The target was the Lamin Tail Domain from Clostridiaceae.

Target sequence: METATSNTGIVISDIDKVGEIVTIKNTSGVDVNLEGWTLVSVTGDQRYTFGDFVIKAGASITIASGKSEGDIKWCAANIWNNSGDDFGVLMDDKGSVFSSFED

Starting nanobody (VHH) sequence: QVQLQESGGGLVQAGGSLRLSCTASGRTFSIRSMGWFRQAPGKEREFVATVFLRGGFTDYADSVKGRFTISRDNAKNTVYLQMNSLKPEDTAVYYCAARDRAIMSGRYDYDYWGQGTQVTVSS

Folding the sequences together gives this model.
């Protein structure tokens, strides 16, 4: 059985590499501030570090790159479509990996 | 349909080193990550280290960072845990684990487990 922490419920639920949108869902039942967390596109080793942003209990948020728009804009460059892979990792503010998505 | 076989456990003095091996067999092409966990008597099983087979990305428990290194040999479907600067508190049964699902939700989200190998660190 997994040991309960606030970080075990924050998961990458989808990476749309063509659409350049990552969806993250808070399944933990409490609001979580993502400050200091890092979203990694593994193939290209491209990293987004979250600022002060609270993901509400039960909510999903989107992180957009390229020409897409979402709740958070990462950058104007394509991150996923150009890398050839949908491999994402989400690290907490201590650098621990609690979620990954591989397609 | 994945079987995991650990080896390399044993008795070692504090400050010493040991290398654990885990070989996967069966439908190994579907494995996405492999990891090491440990359980001391009377304690809950705890995460030690993981490696994502695609890309080689790794993660470690804080208690072992800088002392343990996970690595892999894709040609042999084998992962290793190099354990250096061993301490008595590292004494545990060490389990290999493998995940074949696309989404990992937490450090303990693994599908297949080995039978374990005993590591004992004497003072």
């Amino acid at each position: 059985m997994e040991t309960a922490t606030s970080n075990t419920g924050i998961v990458i639920s989808d990476i749309d590499k063509v659409g350049e949108i990552v969806t993250i869902k808070n399944t933990s039942g409490v609001d979580v501030n993502l400050e200091g967390w890092t979203l990694v596109s593994v193939t290209g080793d491209q990293r987004y570090t979250f600022g002060d942003f609270v993901i509400k209990a039960g909510a999903s948020i989107t992180i957009a790159s390229g020409k897409s728009e979402g709740d958070i804009k990462w950058c104007a460059a394509n991150i996923w479509n150009n890398s050839g892979d949908d491999f994402g990792v989400l690290m907490d503010d201590k650098g621990s990996v609690f979620s990954s998505f591989e397609d | 349909q994945v079987q995991l076989q650990e080896s390399g456990g044993g008795l070692v003095q504090a400050g010493g080193s040991l290398r654990l091996s885990c070989t996967a067999s069966g439908r190994t092409f579907s494995i996405r990550s492999m990891g090491w966990f440990r359980q001391a008597p009377g304690k809950e099983r705890e995460f030690v280290a993981t490696v994502f087979l695609r890309g080689g990305f790794t993660d470690y428990a804080d208690s072992v960072k800088g002392r343990f290194t996970i690595s892999r040999d894709n040609a042999k479907n084998t992962v290793y845990l190099q354990m250096n600067s061993l301490k008595p508190e590292d004494t545990a049964v060490y389990y290999c684990a493998a995940r074949d699902r696309a989404i990992m939700s937490g450090r303990y989200d693994y599908d297949y487990w080995g039978q374990g190998t005993q590591v004992t660190v004497s003072s």

Every structure and outcome here was computed, and none came from a measurement.

## Design 1: F52P

F52P replaced a phenylalanine in the binder's CDR2 that rested against target residues F87, V97 and S100. Predicted affinity fell sharply, and the starting design remained the parent sequence. The variant could not be placed on the target with confidence. Proline lacks the reach of an aromatic ring and constrains the backbone, so it may have both uncovered a hydrophobic patch and distorted the loop.

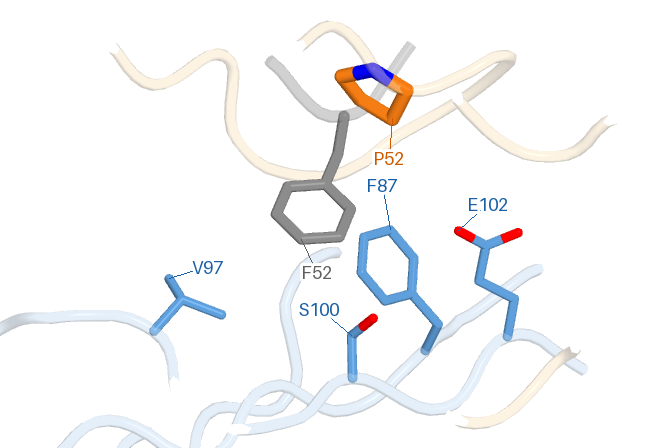
F52P, with the old side chain in gray, the new one in orange and target residues F87, V97, S100 and E102 in blue. The close-ups each come from a single predicted structure, whose polar contacts are dashed; the discussion ignores those that don't recur across predictions.

## Design 2: M104F

In CDR3, M104F changed a methionine that lay along target V97 through S100, its backbone hydrogen bonded to S99 and S100. The design scored below the parent sequence and was dropped. No reliable binding arrangement emerged, so contacts could not explain the loss. A rigid ring may have fitted beside the target strand less easily than flexible methionine.

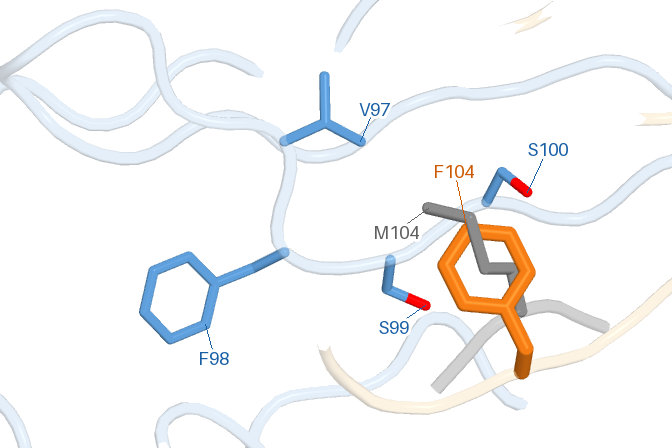
M104F beside target V97, F98, S99 and S100.

## Design 3: R32K and F57G

R32K altered a CDR1 arginine that touched target E102 and hydrogen bonded to its backbone, while F57G removed a CDR2 ring from target V89 and V97. The calculation strongly disfavored the pair, and neither edit was kept. The binder's position became uncertain. Glycine offers no hydrophobic side chain and lysine has less hydrogen bonding capacity than arginine, so either edit could have been responsible.

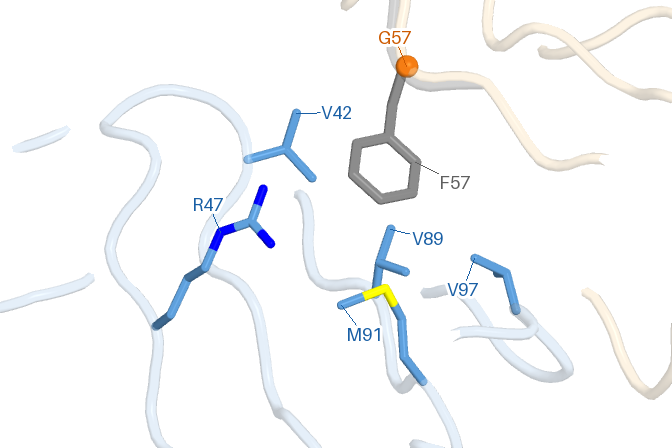
F57G, laid onto the parent's pose, near target V42, V89, M91 and V97.

## Design 4: S105T and R107E

Both edits lay in CDR3. S105T changed a serine that only grazed target V11 and F98, and R107E reversed the charge of an arginine that contacted target S96 and F98, with a hydrogen bond to S96. Predicted affinity was far lower, and the parent sequence stood. There was no trustworthy model of the complex. Losing the arginine's contacts was a plausible cause, although the effect of threonine could not be separated.

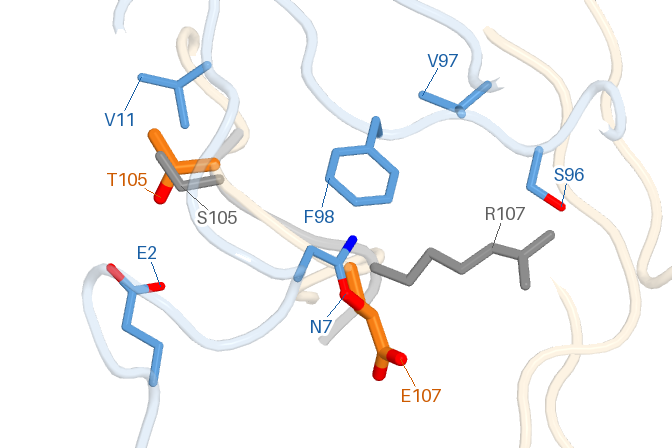
S105T and R107E with target N7, V11, S96 and F98.

## Design 5: F52E

F52E put glutamate in place of the CDR2 ring that covered target F87, V97 and S100. This design scored far below the parent sequence and was discarded. Its binding mode was unresolved. Burying a carboxylate against phenylalanine and valine would probably have cost it favorable interactions with water, and nearby target E102 may have repelled it.

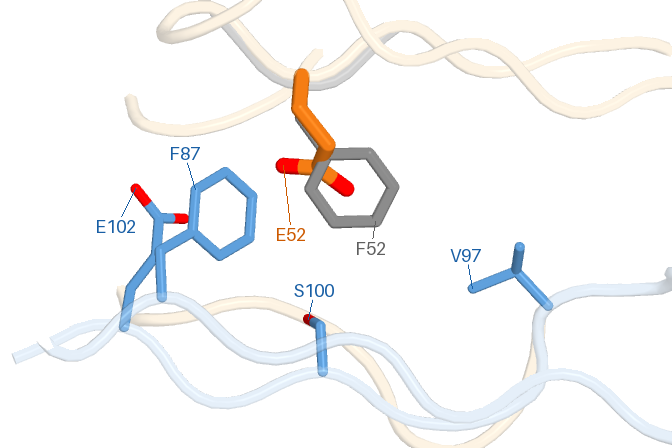
F52E, superimposed on the parent's pose, with target F87, V97, S100 and E102.

## Design 6: F52H and Y108A

F52H exchanged the ring on target F87, V97 and S100 for histidine, and Y108A trimmed a CDR3 tyrosine that leaned on target E2. Predicted affinity fell steeply, leaving the parent sequence unchanged. The calculation found no convincing placement for the binder. Both new side chains were smaller, and histidine is more polar than phenylalanine, so packing may have suffered at either site or both.

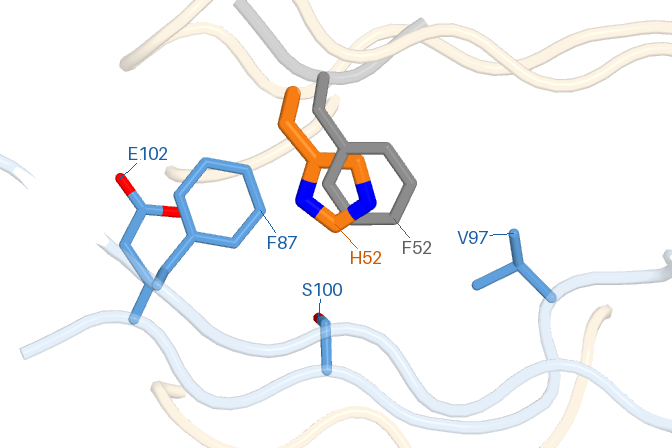
F52H facing target F87, V97, S100 and E102.

## Design 7: R107Y

R107Y changed only the CDR3 arginine that hydrogen bonded to target S96 and lay against S96 and F98. It was heavily disfavored by the calculation and was not retained. The complex was too uncertain for new contacts to be read. Tyrosine can also pack and donate a hydrogen bond, so the result suggested that arginine's flexible reach or positive charge mattered.

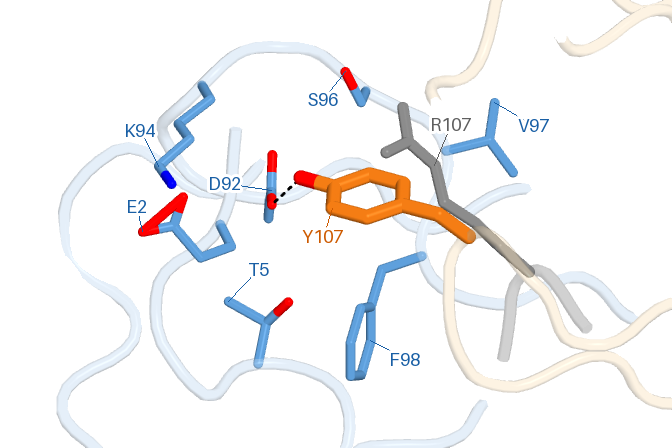
R107Y near target D92, K94, S96 and F98.

## Design 8: F57L

F57L substituted leucine for the CDR2 phenylalanine on target V89 and V97. Predicted affinity rose, and this design became the parent sequence. Binder L57 kept the contact with target V89 and touched M91 instead of V97, while binder D59 gained a contact with target S96. Leucine preserved the hydrophobic character of the position, and its compact, branched shape probably suited the valine and methionine better than a flat ring.

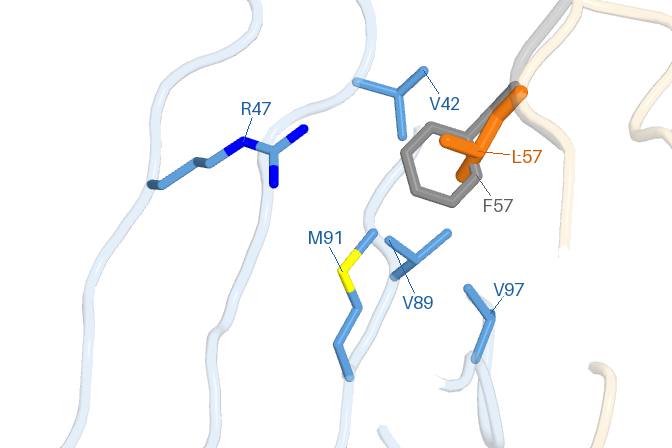
F57L among target V42, V89, M91 and V97.

## Design 9: R32Y

R32Y replaced the CDR1 arginine, which in the new parent formed a salt bridge with target E102 as well as touching it and bonding to its backbone. Predicted affinity was lower, so arginine stayed. The tyrosine still lay against target E102 but made neither polar interaction, and binder F52 lost contact with target S100. A neutral ring was apparently a poorer partner for this acidic residue than a positively charged hydrogen bond donor.

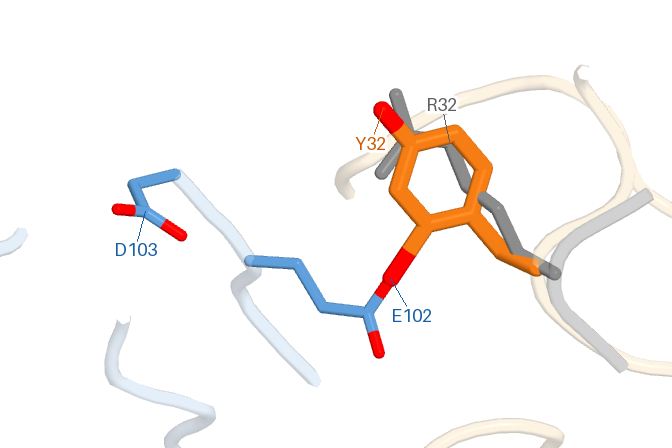
R32Y next to target E102 and D103.

## Design 10: M104N and S105V

In CDR3, M104N replaced the methionine that lay on target V97, F98 and S99, and S105V replaced a serine that brushed target T8, V11 and F98. The pair scored below the parent sequence and was set aside.

Binder N104 kept the backbone bonds to target S99 and S100 and added a hydrogen bond to S100, but gave up the methionine's packing. The valine settled against target T8 and V11. Elsewhere, binder D59 and R107 lost their contacts with target S96 and F98, respectively. The losses may have outweighed the gains, though neither edit could be singled out.

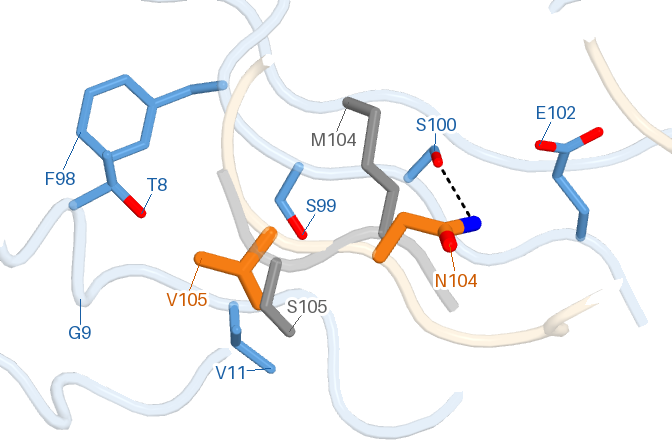
M104N and S105V with target T8, V11, F98, S99 and S100.

## Design 11: L57W

L57W enlarged the CDR2 leucine that sat on target V89 and M91. The calculation disfavored the edit, and leucine was retained. Tryptophan kept both contacts and extended to target V40 and V42, and binder I103 reached target S13. However, binder M104 and R107 both came away from target F98. The bulky ring may have shifted how CDR3 was seated, gaining local contact at the expense of packing elsewhere.

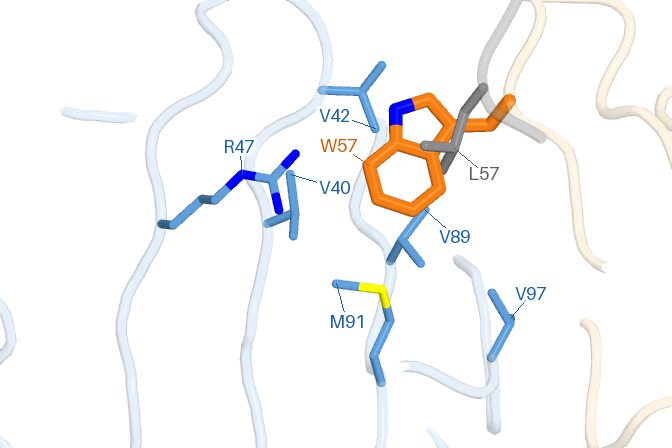
L57W against target V40, V42, V89 and M91.

## Design 12: F52H

F52H, this time alone and in the parent carrying L57, replaced the CDR2 ring on target F87, V97 and S100. Predicted affinity fell, and phenylalanine stayed. Histidine still touched target F87 and S100 and formed a hydrogen bond to S100, but no longer reached V97. Binder M104 also picked up a contact with target S100. As with proline and glutamate, the likely problem was poorer hydrophobic coverage, which the new hydrogen bond did not appear to repay.

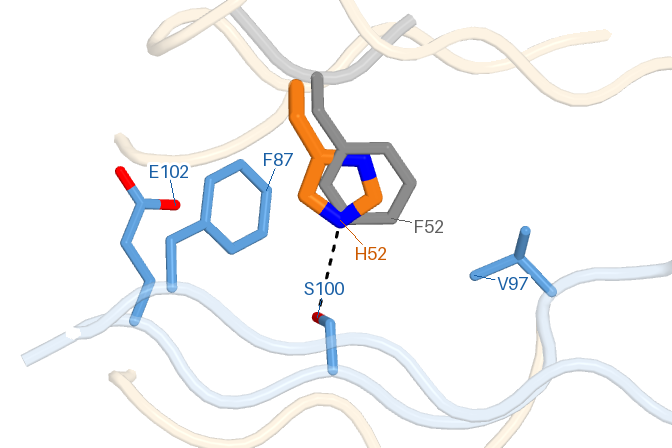
F52H alongside target F87, V97, S100 and E102.

## Design 13: A102K

A102K lengthened a CDR3 alanine whose only contact was a backbone-to-backbone hydrogen bond with target E102. The design scored above the parent sequence and replaced it, so F57L and A102K were both carried forward. Lysine kept the backbone bond and stretched along target F101, E102 and D103, while binder I103 gained a contact with target S13. The long side chain probably supplied packing that alanine could not, with a positive tip suited to this acidic end of the target.

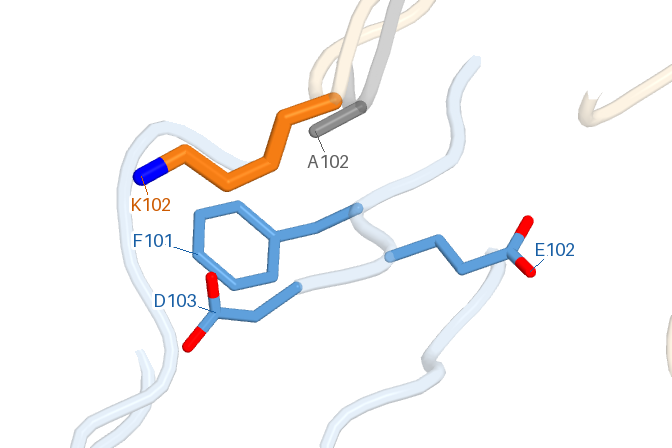
A102K beside target F101, E102 and D103.

## Design 14: D59Y

D59Y changed a CDR2 aspartate that touched target S96 and V97 and hydrogen bonded to the V97 backbone. Predicted affinity was lower, and the edit was dropped.

The binder shifted on the target. Tyrosine met target V89, M91 and V97 without making the hydrogen bond, and binder F47 came against target S96 and V97. Binder L57 traded target V89 for V42, and binder R32 lost its hold on target E102. The ring seemed to compete with leucine for the same hydrophobic surface, whereas the small aspartate had probably helped to align the binder.

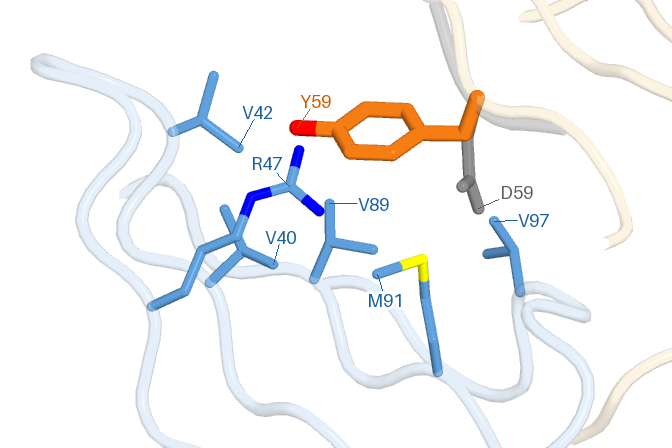
D59Y, with the old binder laid onto the new pose, near target V42, V89, M91 and V97.

## Design 15: R107F

R107F put phenylalanine where the CDR3 arginine hydrogen bonded to target S96 and rested on F98. The design scored far below the parent sequence, which was kept. No dependable structure of the complex was obtained. A phenylalanine side chain cannot make that hydrogen bond, and together with the tyrosine result this suggested that aromatic packing could not stand in for a long, charged donor.

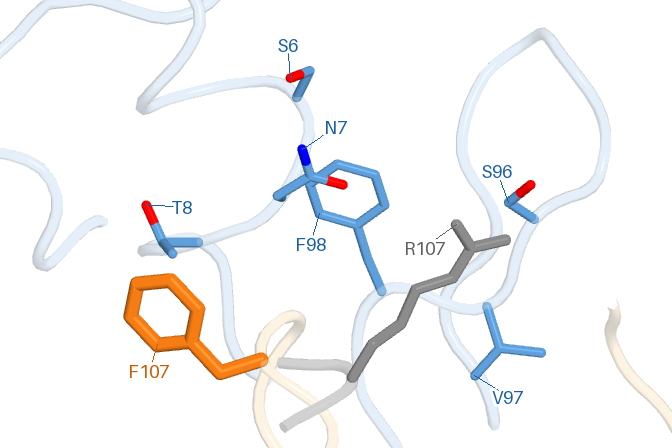
R107F near target S6, N7, S96 and F98.

## Design 16: M104W and G106R

M104W enlarged the CDR3 methionine lying along target V97 through S100, and G106R added a side chain to a glycine whose backbone paired with that of target F98. Predicted affinity fell a long way, and both edits were discarded. Tryptophan reproduced the methionine's contacts, including the backbone bonds. The new arginine only skimmed target N7 and F98, and the backbone bond to F98 was gone. The loop may have needed glycine's conformational freedom, although a cost from tryptophan's bulk could not be excluded.

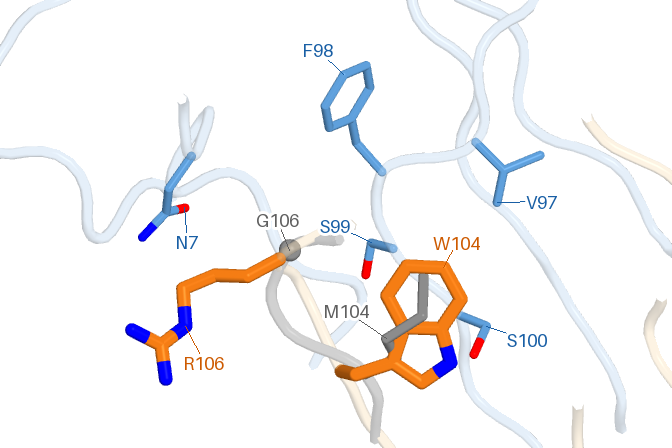
M104W and G106R with target N7, V97, F98, S99 and S100.

## Design 17: K102Y and S105N

In CDR3, K102Y replaced the lysine on target F101, E102 and D103, and S105N replaced a serine in faint contact with target N7, V11 and F98. The pair was disfavored by the calculation, so the parent sequence held. Tyrosine kept the backbone bond and the contacts with target F101 and E102 but missed D103. Asparagine touched target V11, and binder R32 gained a salt bridge with target E102. Removing a positive charge near target D103 may have been the cost, but the two edits were not tested separately.

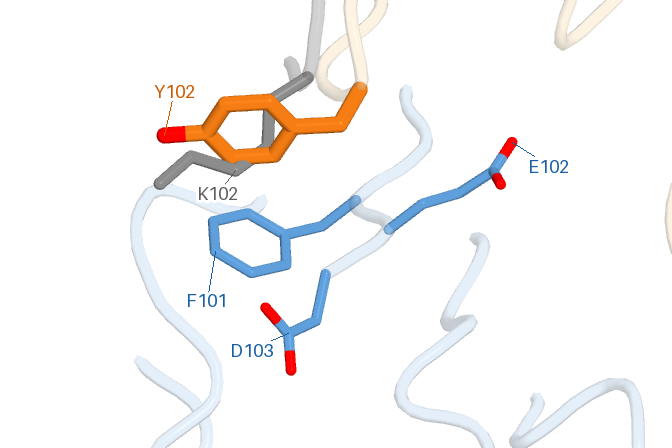
K102Y alongside target F101, E102 and D103.

## Design 18: M104T and Y108N

M104T shortened the CDR3 methionine that lay along target V97 through S100, and Y108N replaced a tyrosine in the same loop that now rested on target S6. Predicted affinity was higher, and both edits were kept.

Binder T104 lost the methionine's packing but preserved the backbone bonds to target S99 and S100, and it added hydrogen bonding to S100, including to its backbone. Binder N108 scarcely reached target S6. Threonine favors extended backbones and holds a hydroxyl close to the main chain, which may have suited this strand pairing better than asparagine or a large ring. The gain nevertheless belonged to the pair, since neither edit was tried alone.

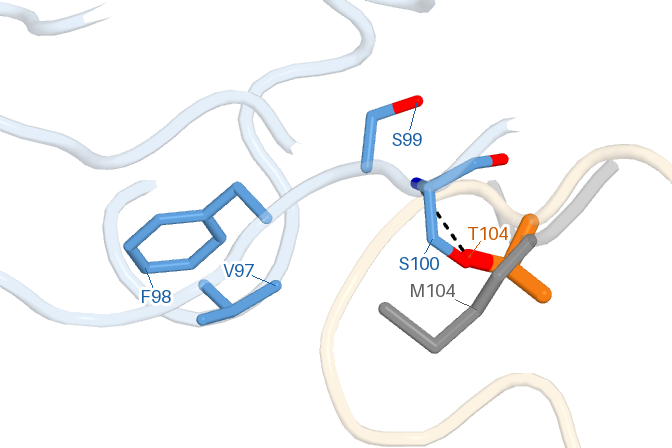
M104T against target V97, F98, S99 and S100.

## The final sequence and its interface

Design 18 was the best overall. It carried F57L, A102K, M104T and Y108N, and its predicted affinity was far higher than that of the starting design.

Final sequence: QVQLQESGGGLVQAGGSLRLSCTASGRTFSIRSMGWFRQAPGKEREFVATVFLRGGLTDYADSVKGRFTISRDNAKNTVYLQMNSLKPEDTAVYYCAARDRKITSGRNDYDYWGQGTQVTVSS

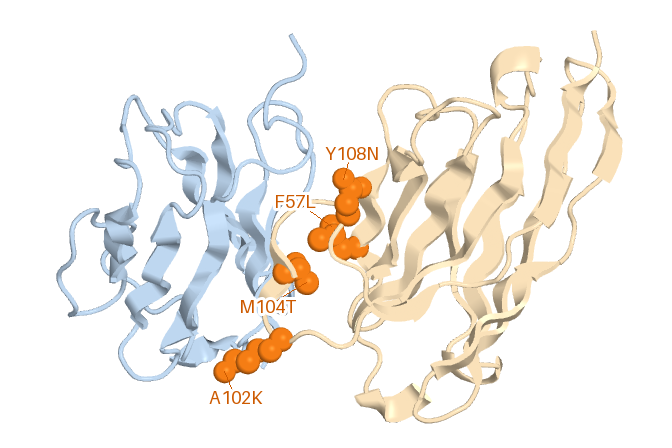
The whole final complex, with the target in pale blue, the binder in pale orange and the side chains that differ from the start as orange spheres.

The predictions favored a binder whose CDR3 paired with the target segment from F98 to E102, through the backbone at binder positions 102, 104 and 106. Lysine was preferred at 102, where it formed a salt bridge with target D103 in the final model, and binder I103 covered target S13 and F101. Threonine at binder position 104 was favored in combination with asparagine at 108. The best designs kept glycine at 106 and arginine at 107, the latter engaging target S96 and F98.

In CDR2, the calculation favored hydrophobic side chains of fitting size: phenylalanine at 52 over target F87 and V97, and leucine at 57 over target V89 and M91. Around them, binder D59 and the CDR1 residue R32 bonded to the backbones of target V97 and E102, respectively. Binder R54, which was never edited, formed salt bridges with target D85 and D86.

The predictions disfavored proline or polar residues at binder position 52, tryptophan at 57, tyrosine at 32 or 59, phenylalanine at 104, and either aromatic replacement tried at 107. They also tended to disfavor edits that gained local contact while pulling other binder residues off the target.